# Side chain by side chain: a minibinder for a Bacillales adhesin

The target, an adhesin from Bacillales or possibly one domain of it: MTITDEAREFIEKMMKEAGVSTLRIGYAGAGCCGPSYQLSLEKPQENDAVSLVNEVEVAVDPQVADQVSGLTLGYIQDEQGAGLTMSGGSSCC

The starting minibinder, 87 residues long: SNEKFDVYIFVFSPKRIQVNFLVKDGKGEEYRMPIPNMSLESKKEMIKLFKKRARRFLKKLKKKGFSEKFLKKVFNEGLRKFLKVIN

Backbone model:
């Protein structure tokens, strides 16, 4: 998994507001095209794969670890708004 | 159909949720829309805002040539994931 500097800055801001220092990527059930992910600010679960990515502690549910390894977290600002983005994931349908 | 999509949910806190649509056409062109953080006091208002912004994004994709059937799938999956997170 890759996290851009812009994404790290945004995540750190959200971590400070939430009082949590780990980004968790969880399994959110089967979707149209395979496993769905959920990113949340919460403590690692017992079997999570924990690592540092661009100074961000990331905990990944082992059910989705392989799919997550190729993902990039970025930050985007455009005419629709600003926010965290994720690219490099599986395609669906 | 070669059209593909994903929906990602970012949960920063009970009041700061971001939903991302990632949609690809048959030529591999990507269309992304992060739906901004929702800092609303009620679930009803959060659902209303989500639907409004998602429909606006999908209306733009309809102009790009995506089928109504495909866009309905995208909307329903986005809504399903959003409701699961806030309930």
């Amino acid at each position: 998994m890759t996290i851009t500097d812009e994404a790290r800055e945004f995540i750190e801001k959200m971590m400070k507001e939430a009082g949590v220092s780990t980004l968790r990527i969880g399994y959110a059930g089967a979707g149209c095209c395979g496993p769905s992910y959920q990113l949340s600010l919460e403590k690692p679960q017992e079997n999570d794969a924990v690592s540092l990515v661009n100074e961000v502690e990331v905990a990944v549910d082992p059910q989705v670890a392989d799919q997550v390894s190729g993902l990039t977290l970025g930050y985007i600002q455009d005419e629709q708004g600003a926010g965290l983005t994720m690219s490099g994931g599986s395609s669906c349908c | 159909s070669n059209e593909k999509f994903d929906v990602y949910i970012f949960v920063f806190s009970p009041k700061r949720i971001q939903v991302n649509f990632l949609v690809k056409d048959g030529k591999g062109e990507e269309y992304r829309m992060p739906i901004p953080n929702m800092s609303l006091e009620s679930k009803k208002e959060m659902i209303k805002l989500f639907k409004k912004r998602a429909r606006r994004f999908l209306k733009k994709l309809k102009k790009k040539g995506f089928s109504e059937k495909f866009l309905k799938k995208v909307f329903n999956e986005g809504l399903r994931k959003f409701l699961k997170v806030i309930n």

The site combines target strands, a helix and the tail of the chain. The binder's first strand pairs with the backbone of target Leu39 and Leu41, and its side chains reach target residues including Phe10, Met14, Leu84 and Met86. Its second strand meets target Glu17 and Gly83, and its third lies by target Ile76 and Gln80.

All structures and binding changes here are computed, not measured. Each mutant is built on and compared with the working design, meaning the best one so far.

1. Is the I9W mutant predicted to bind more strongly than the starting design? No, the two come out about equal. Ile9, on the binder's first strand, makes a backbone hydrogen bond with target Leu39. Tryptophan instead leans against target Gln38, while binder Phe5 loses its backbone bond to target Cys92 and binder Tyr8 trades contact with target Tyr37 for a bond to target Met86. Gains and losses may cancel, and Ile9 stays.

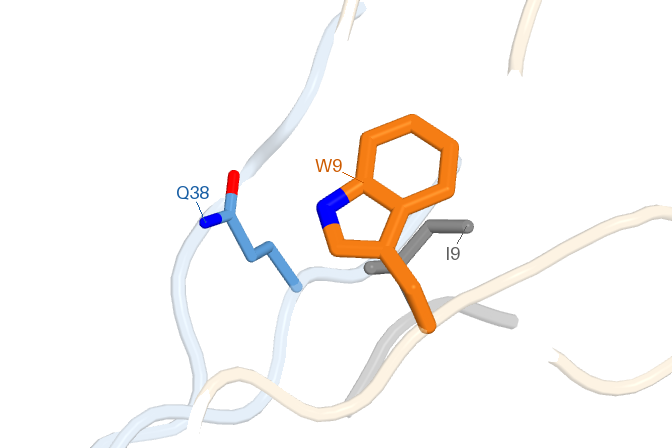
I9W beside target Gln38, with the old side chain in gray, the new one in orange and target residues in blue. Here and below, any dashes link polar atoms that lie close in one sampled model; only those that persist from model to model count as bonds in the text.

2. What would you expect from R16E, a charge reversal on the binder's second strand? Expect roughly unchanged binding. Arg16 rests against target Met14 and forms a salt bridge with target Glu17, whereas glutamate loses the bridge and only grazes Met14. That suggests this ion pair adds little. The working design keeps its arginine.

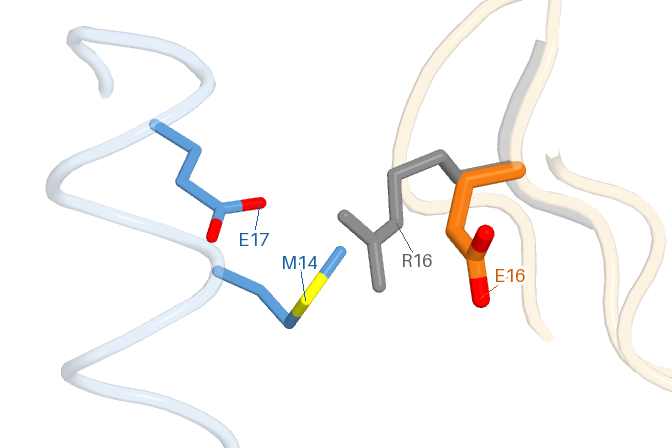
R16E with target Met14 and Glu17.

3. Does Y8H compromise predicted binding? No, it improves it. Tyr8, on the binder's first strand, lies against target Tyr37 and Met86. The smaller histidine lets go of Tyr37, stays against Met86 and hydrogen-bonds to that residue's backbone. Elsewhere, binder Arg32 gains a salt bridge with target Asp78, and binder Lys73 reaches target Cys93, so the benefit may be spread across the interface. This mutant becomes the working design.

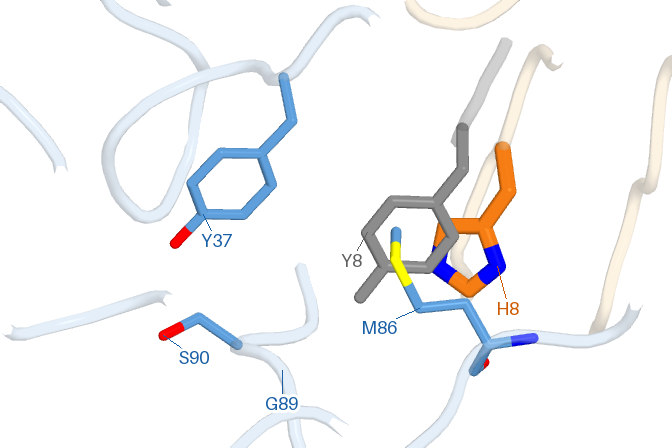
Y8H among target Tyr37, Met86, Gly89 and Ser90.

4. Is the H8R mutant a stronger binder than the working design? No, it is predicted to be weaker. Arginine still touches target Met86 but lacks histidine's hydrogen bond to the backbone there. The binder's new links from Arg32 to target Asp78 and from Lys73 to target Cys93 also disappear. A long, flexible side chain seems to fit this spot less well than a compact ring, and His8 remains.

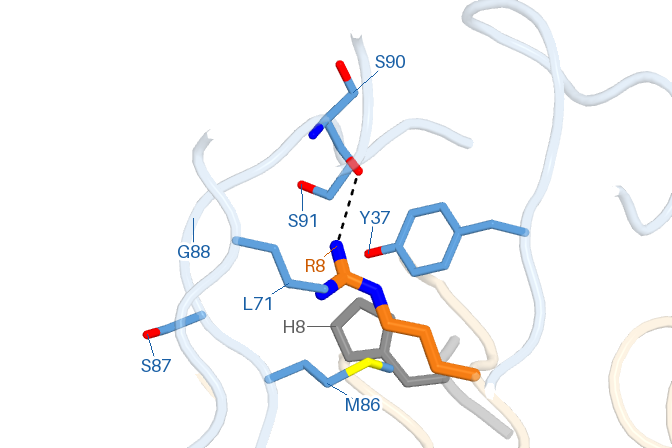
H8R with nearby target residues, including Tyr37, Leu71 and Met86.

5. What should happen if F12D/M33R is applied to the binder? Expect much weaker binding. Phe12, on the first strand, sits in a hydrophobic pocket formed by target Phe10, Met14, Leu41 and Leu84, while Met33, on the third, only brushes target Gln80. The mutant cannot be placed reliably on the target, so there are no new contacts to read. Burying a charged aspartate is a plausible cause, but neither mutation is tried alone. Both are dropped.

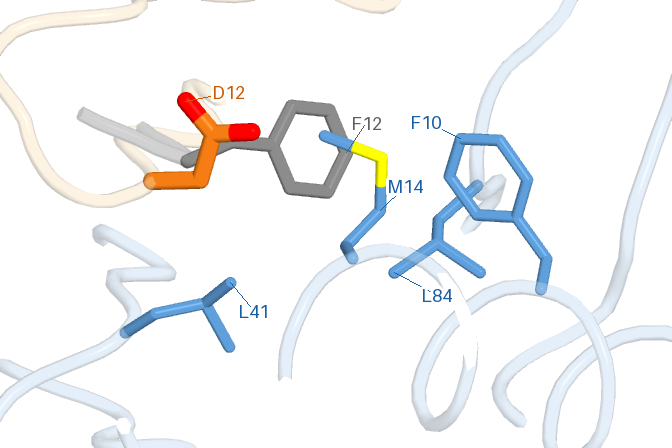
F12D with target Phe10, Met14, Leu41 and Leu84.

6. Does H8W compromise binding relative to the working design? Yes, modelled binding weakens. Tryptophan touches target Tyr37 and Met86, and hydrogen-bonds to Tyr37 in place of histidine's bond to the Met86 backbone. Meanwhile, binder Phe5, Phe10 and Gln18 lose contacts with target Cys92, Thr85 and Leu84, respectively. The bulky ring may unsettle its neighbours, which would fit with histidine also outdoing the larger tyrosine and arginine. His8 is retained.

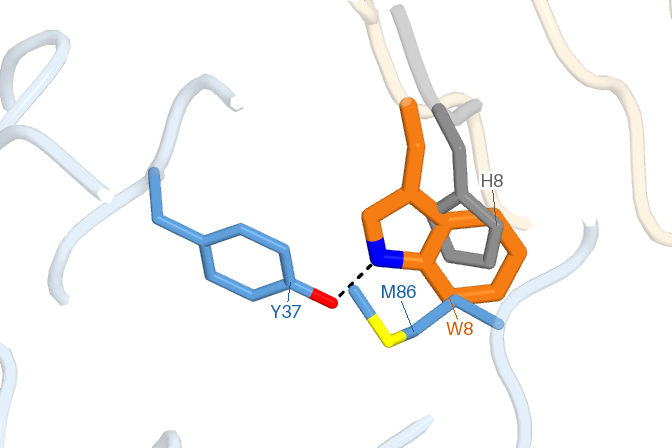
H8W next to target Tyr37 and Met86.

7. Is the F12L mutant expected to bind more tightly? No, more weakly. Binder Phe12 spans target Phe10, Met14, Leu41 and Leu84, but leucine reaches only Phe10. The salt bridge from binder Arg32 to target Asp78 goes too. Leucine is hydrophobic, so the likely problem is size and shape: it cannot cover the same ground as a broad, flat ring. Phe12 stays.

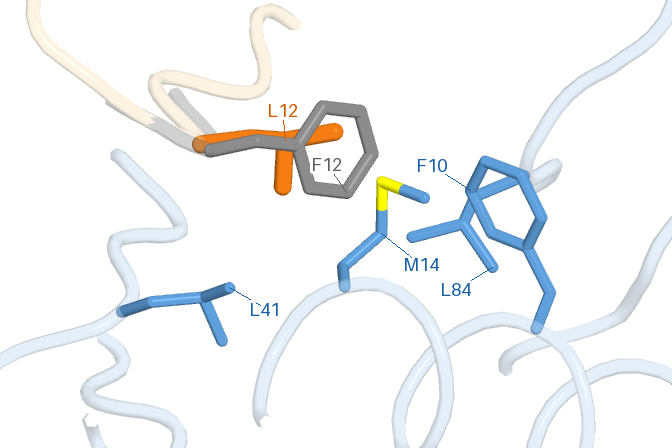
F12L amid target Phe10, Met14, Leu41 and Leu84.

8. What would you expect from F10E, on the binder's first strand? Expect a large loss of binding. The binder's Phe10 nestles against target Leu39, Leu84 and Thr85, and with glutamate there the modelling finds no dependable bound arrangement. A carboxylate is costly to pull out of water, and a surface lined with leucines probably offers little in return. The mutation is discarded.

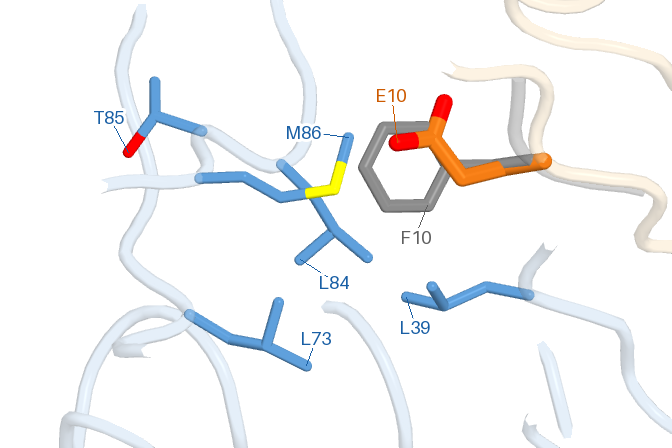
Binder F10E with target Leu39, Leu73, Leu84, Thr85 and Met86.

9. Does P34I set predicted binding back? No, it is an improvement. Pro34, on the binder's third strand, makes only glancing contact with target Gln80, whereas isoleucine settles against target Gly81 and Ala82. Its branched side chain also generally suits a strand better than proline does, so both packing and backbone geometry may help. Binder Phe10 gains contact with target Met86, although binder His8 loses its hydrogen bond there. Ile34 joins His8 in the working design.

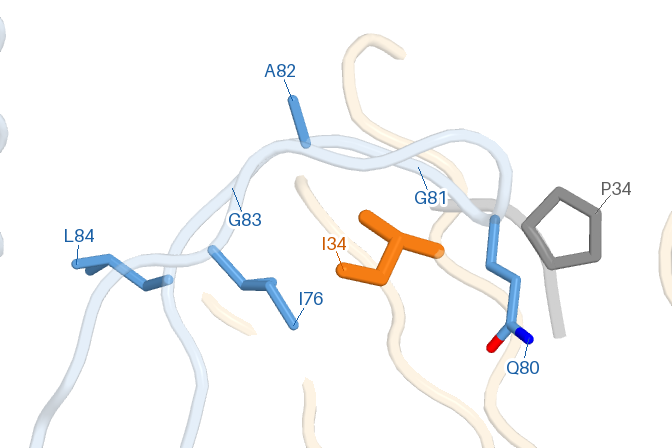
P34I near target Ile76 and the stretch from Gln80 to Leu84.

10. Is the F10Q mutant a stronger binder than this new working design? No, the prediction is weaker binding. Glutamine keeps the phenylalanine's contacts with target Leu39 and Met86 but misses Leu84. Binder Arg32 also parts from target Asp78, and binder Ile34 from target Gly81. Even without a charge, a polar side chain appears to be a poor match for this greasy patch, so the binder keeps Phe10.

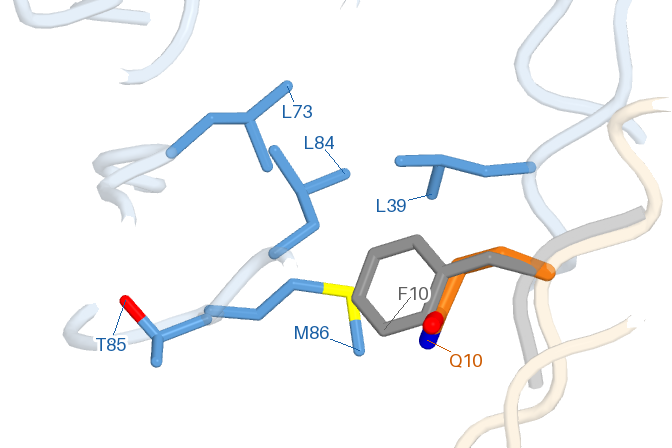
Binder F10Q among target Leu39, Leu73, Leu84, Thr85 and Met86.

11. What is likely to follow from K73R, in the binder's second helix? Expect about the same binding. Lysine lies against Cys93 at the very end of the target chain, and arginine hydrogen-bonds to that residue's backbone instead. The positive charge is conserved, and one contact seems about as useful as the other. Lys73 is left in place.

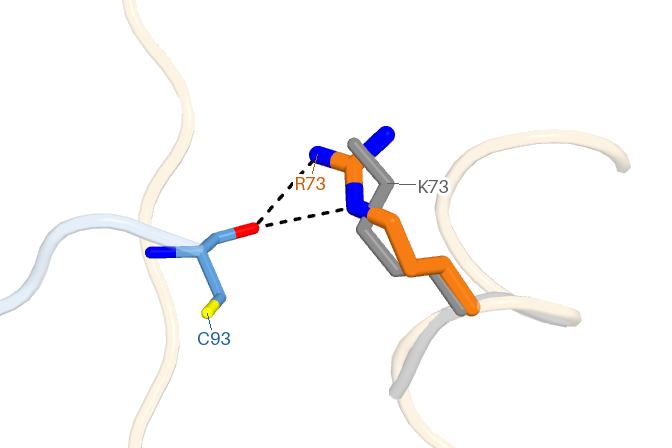
K73R beside target Cys93.

12. Does F5S compromise binding? No, in the computed comparison it roughly matches the working design. Phe5, early in the binder's first strand, rests on target Cys92 and Cys93, while serine scarcely reaches Cys93. Binder Lys84 also loses its hydrogen bond to the backbone of target Ala28. Chain ends are often mobile, which may be why a ring against this tail counts for so little. With nothing gained, Phe5 stays.

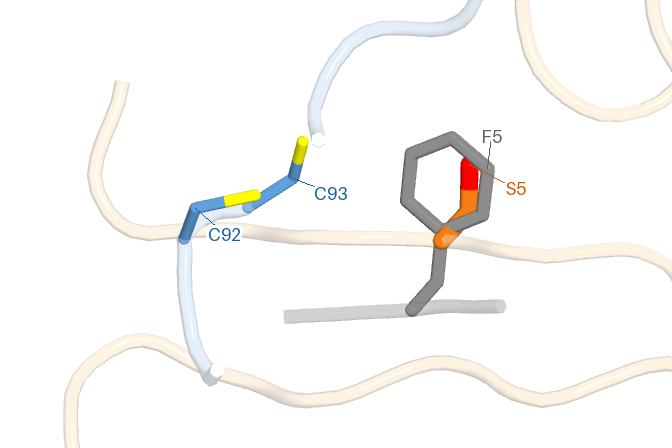
F5S with target Cys92 and Cys93.

13. Is the F12V mutant predicted to be the stronger binder? No, it is weaker. Valine touches only target Met14, giving up the ring's contacts with target Phe10, Leu41 and Leu84, and binder Ile34 comes away from target Gly81 and Ala82. Hydrogen bonds gained from binder His8 to target Tyr37 and from binder Ile9 to target Leu39 do not make up the difference. As with leucine, the pocket looks underfilled, and Phe12 is kept.

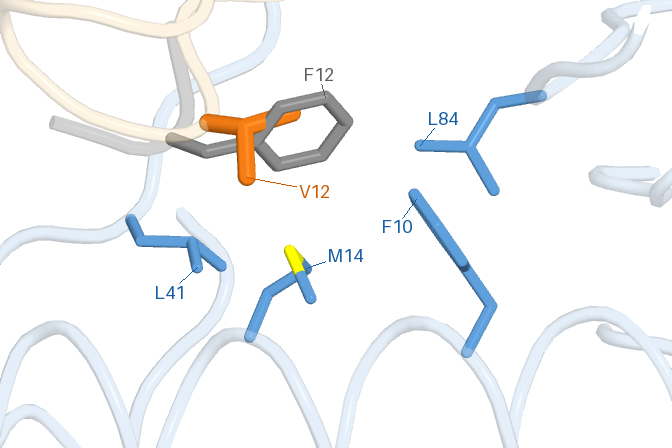
F12V surrounded by target Phe10, Met14, Leu41 and Leu84.

14. What would you expect if K4F were made near the start of the binder's first strand? Expect little change in binding. Lysine touches target Ser91, and phenylalanine extends that to Ser90. Binder His8 and Ile9 gain hydrogen bonds to target Tyr37 and Leu39, while binder Phe10 slips off target Met86. Small polar residues in a loop probably give an aromatic ring little to bury itself against. The mutation is not carried forward.

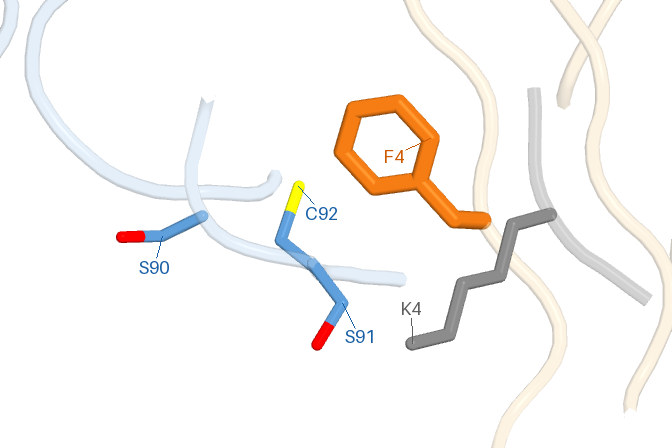
K4F alongside target Ser90, Ser91 and Cys92.

15. Does R32E cost the working design any predicted binding? Yes, it weakens it. Arg32, on the binder's third strand, forms a salt bridge with target Asp78. Glutamate cannot pair with another acid and is left just skimming target Thr85. No other contacts change, which points to the lost bridge, perhaps with some repulsion added. The same swap made little difference at binder position 16, so salt bridges seem to vary in worth. Arg32 remains.

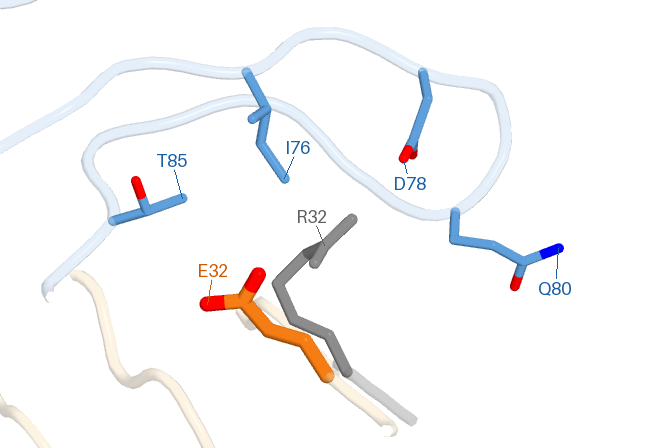
R32E with target Ile76, Asp78, Gln80 and Thr85.

16. Is the F12I/Q18L mutant a stronger binder? No, it is predicted to be far weaker. Isoleucine holds on to target Phe10 and Met14 but loses Leu41 and Leu84. On the binder's second strand, Gln18 touches target Gly83 and hydrogen-bonds to the backbone of target Leu84; leucine keeps the first contact, but its side chain cannot make the bond. Other contacts shift in both directions. A looser pocket and a missing bond may each contribute, in unknown shares, and neither mutation is kept.

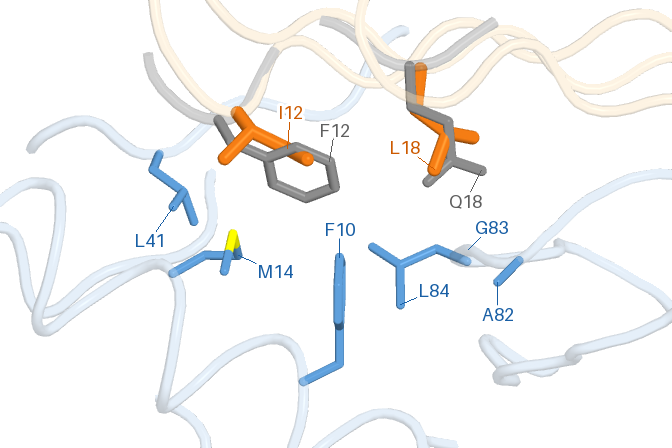
F12I/Q18L with target Phe10, Met14, Leu41, Gly83 and Leu84.

17. What should V11D/Q18H do to the binder? Expect binding to fall sharply. Aspartate preserves Val11's backbone bonds to target Leu39 and Leu41 and its contact with Ser40, although it is generally a poorer strand former. Histidine gives up Gln18's hold on target Gly83 and Leu84 and touches target Phe10 instead. Binder Ile34 also loses target Gly81 and Ala82. Both mutants that replace Gln18 fare badly, but each has a second mutation that could be responsible. The working design is unchanged.

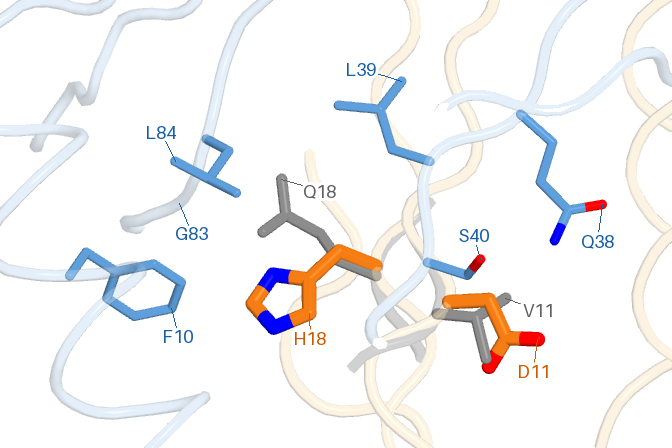
V11D/Q18H with target Phe10, Leu39, Ser40, Gly83 and Leu84.

18. Does M38F/S39D compromise binding relative to the working design? No, predicted binding improves. Neither Met38, on the binder's third strand, nor Ser39, in the following loop, has a lasting contact with the target. Afterwards, Phe38 just grazes target Met14, and Asp39 still has no consistent partner. Binder Ile9 regains its backbone bond to target Leu39, while binder Phe10 loses target Met86. These small shifts do not explain the gain, and neither mutation can be credited alone. Both are carried forward.

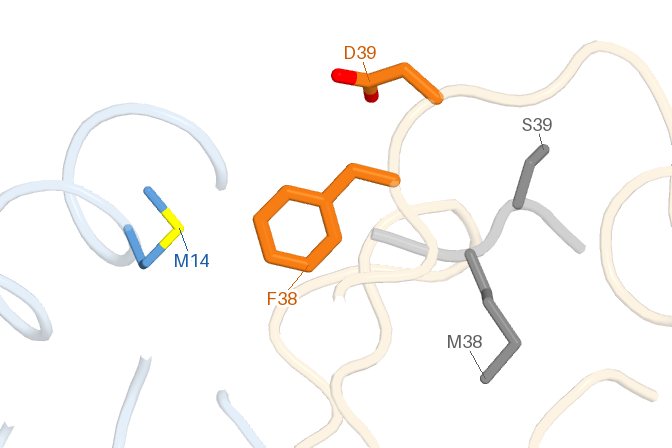
M38F/S39D with target Met14.

The best design overall carries Y8H/P34I/M38F/S39D. It is predicted to bind far better than the start, and its interface is modelled with confidence.

Its sequence: SNEKFDVHIFVFSPKRIQVNFLVKDGKGEEYRMIIPNFDLESKKEMIKLFKKRARRFLKKLKKKGFSEKFLKKVFNEGLRKFLKVIN

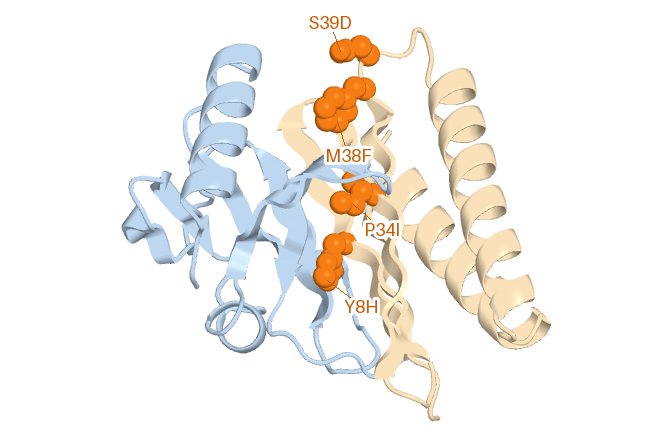
The whole final complex, with the target in pale blue, the binder in pale orange and side chains that differ from the start as orange spheres.

So what does this target want from a binder? The predictions favor a strand that pairs with the backbone of target Leu39 and Leu41, here through binder Ile9 and Val11, and carries two large hydrophobic rings. Binder Phe10 covers target Leu39, Leu84 and Thr85, while binder Phe12 fills the pocket between target Phe10, Met14, Leu41 and Leu84.

Around that core, they favor a compact histidine at binder position 8 against target Met86, an arginine at 32 opposite target Asp78, and isoleucine over proline at 34 beside target Ala82. Binder Gln18, bonded to the backbone of target Leu84, looks worth keeping, as do binder Val11 and the Phe38/Asp39 pair, though the evidence for these comes only from double mutants. The substitutions tried at binder positions 4, 5, 9, 16 and 73 make little predicted difference.

The predictions argue against polar or charged side chains at binder position 10, smaller ones at 12, bulkier ones at 8 and a negative charge at 32.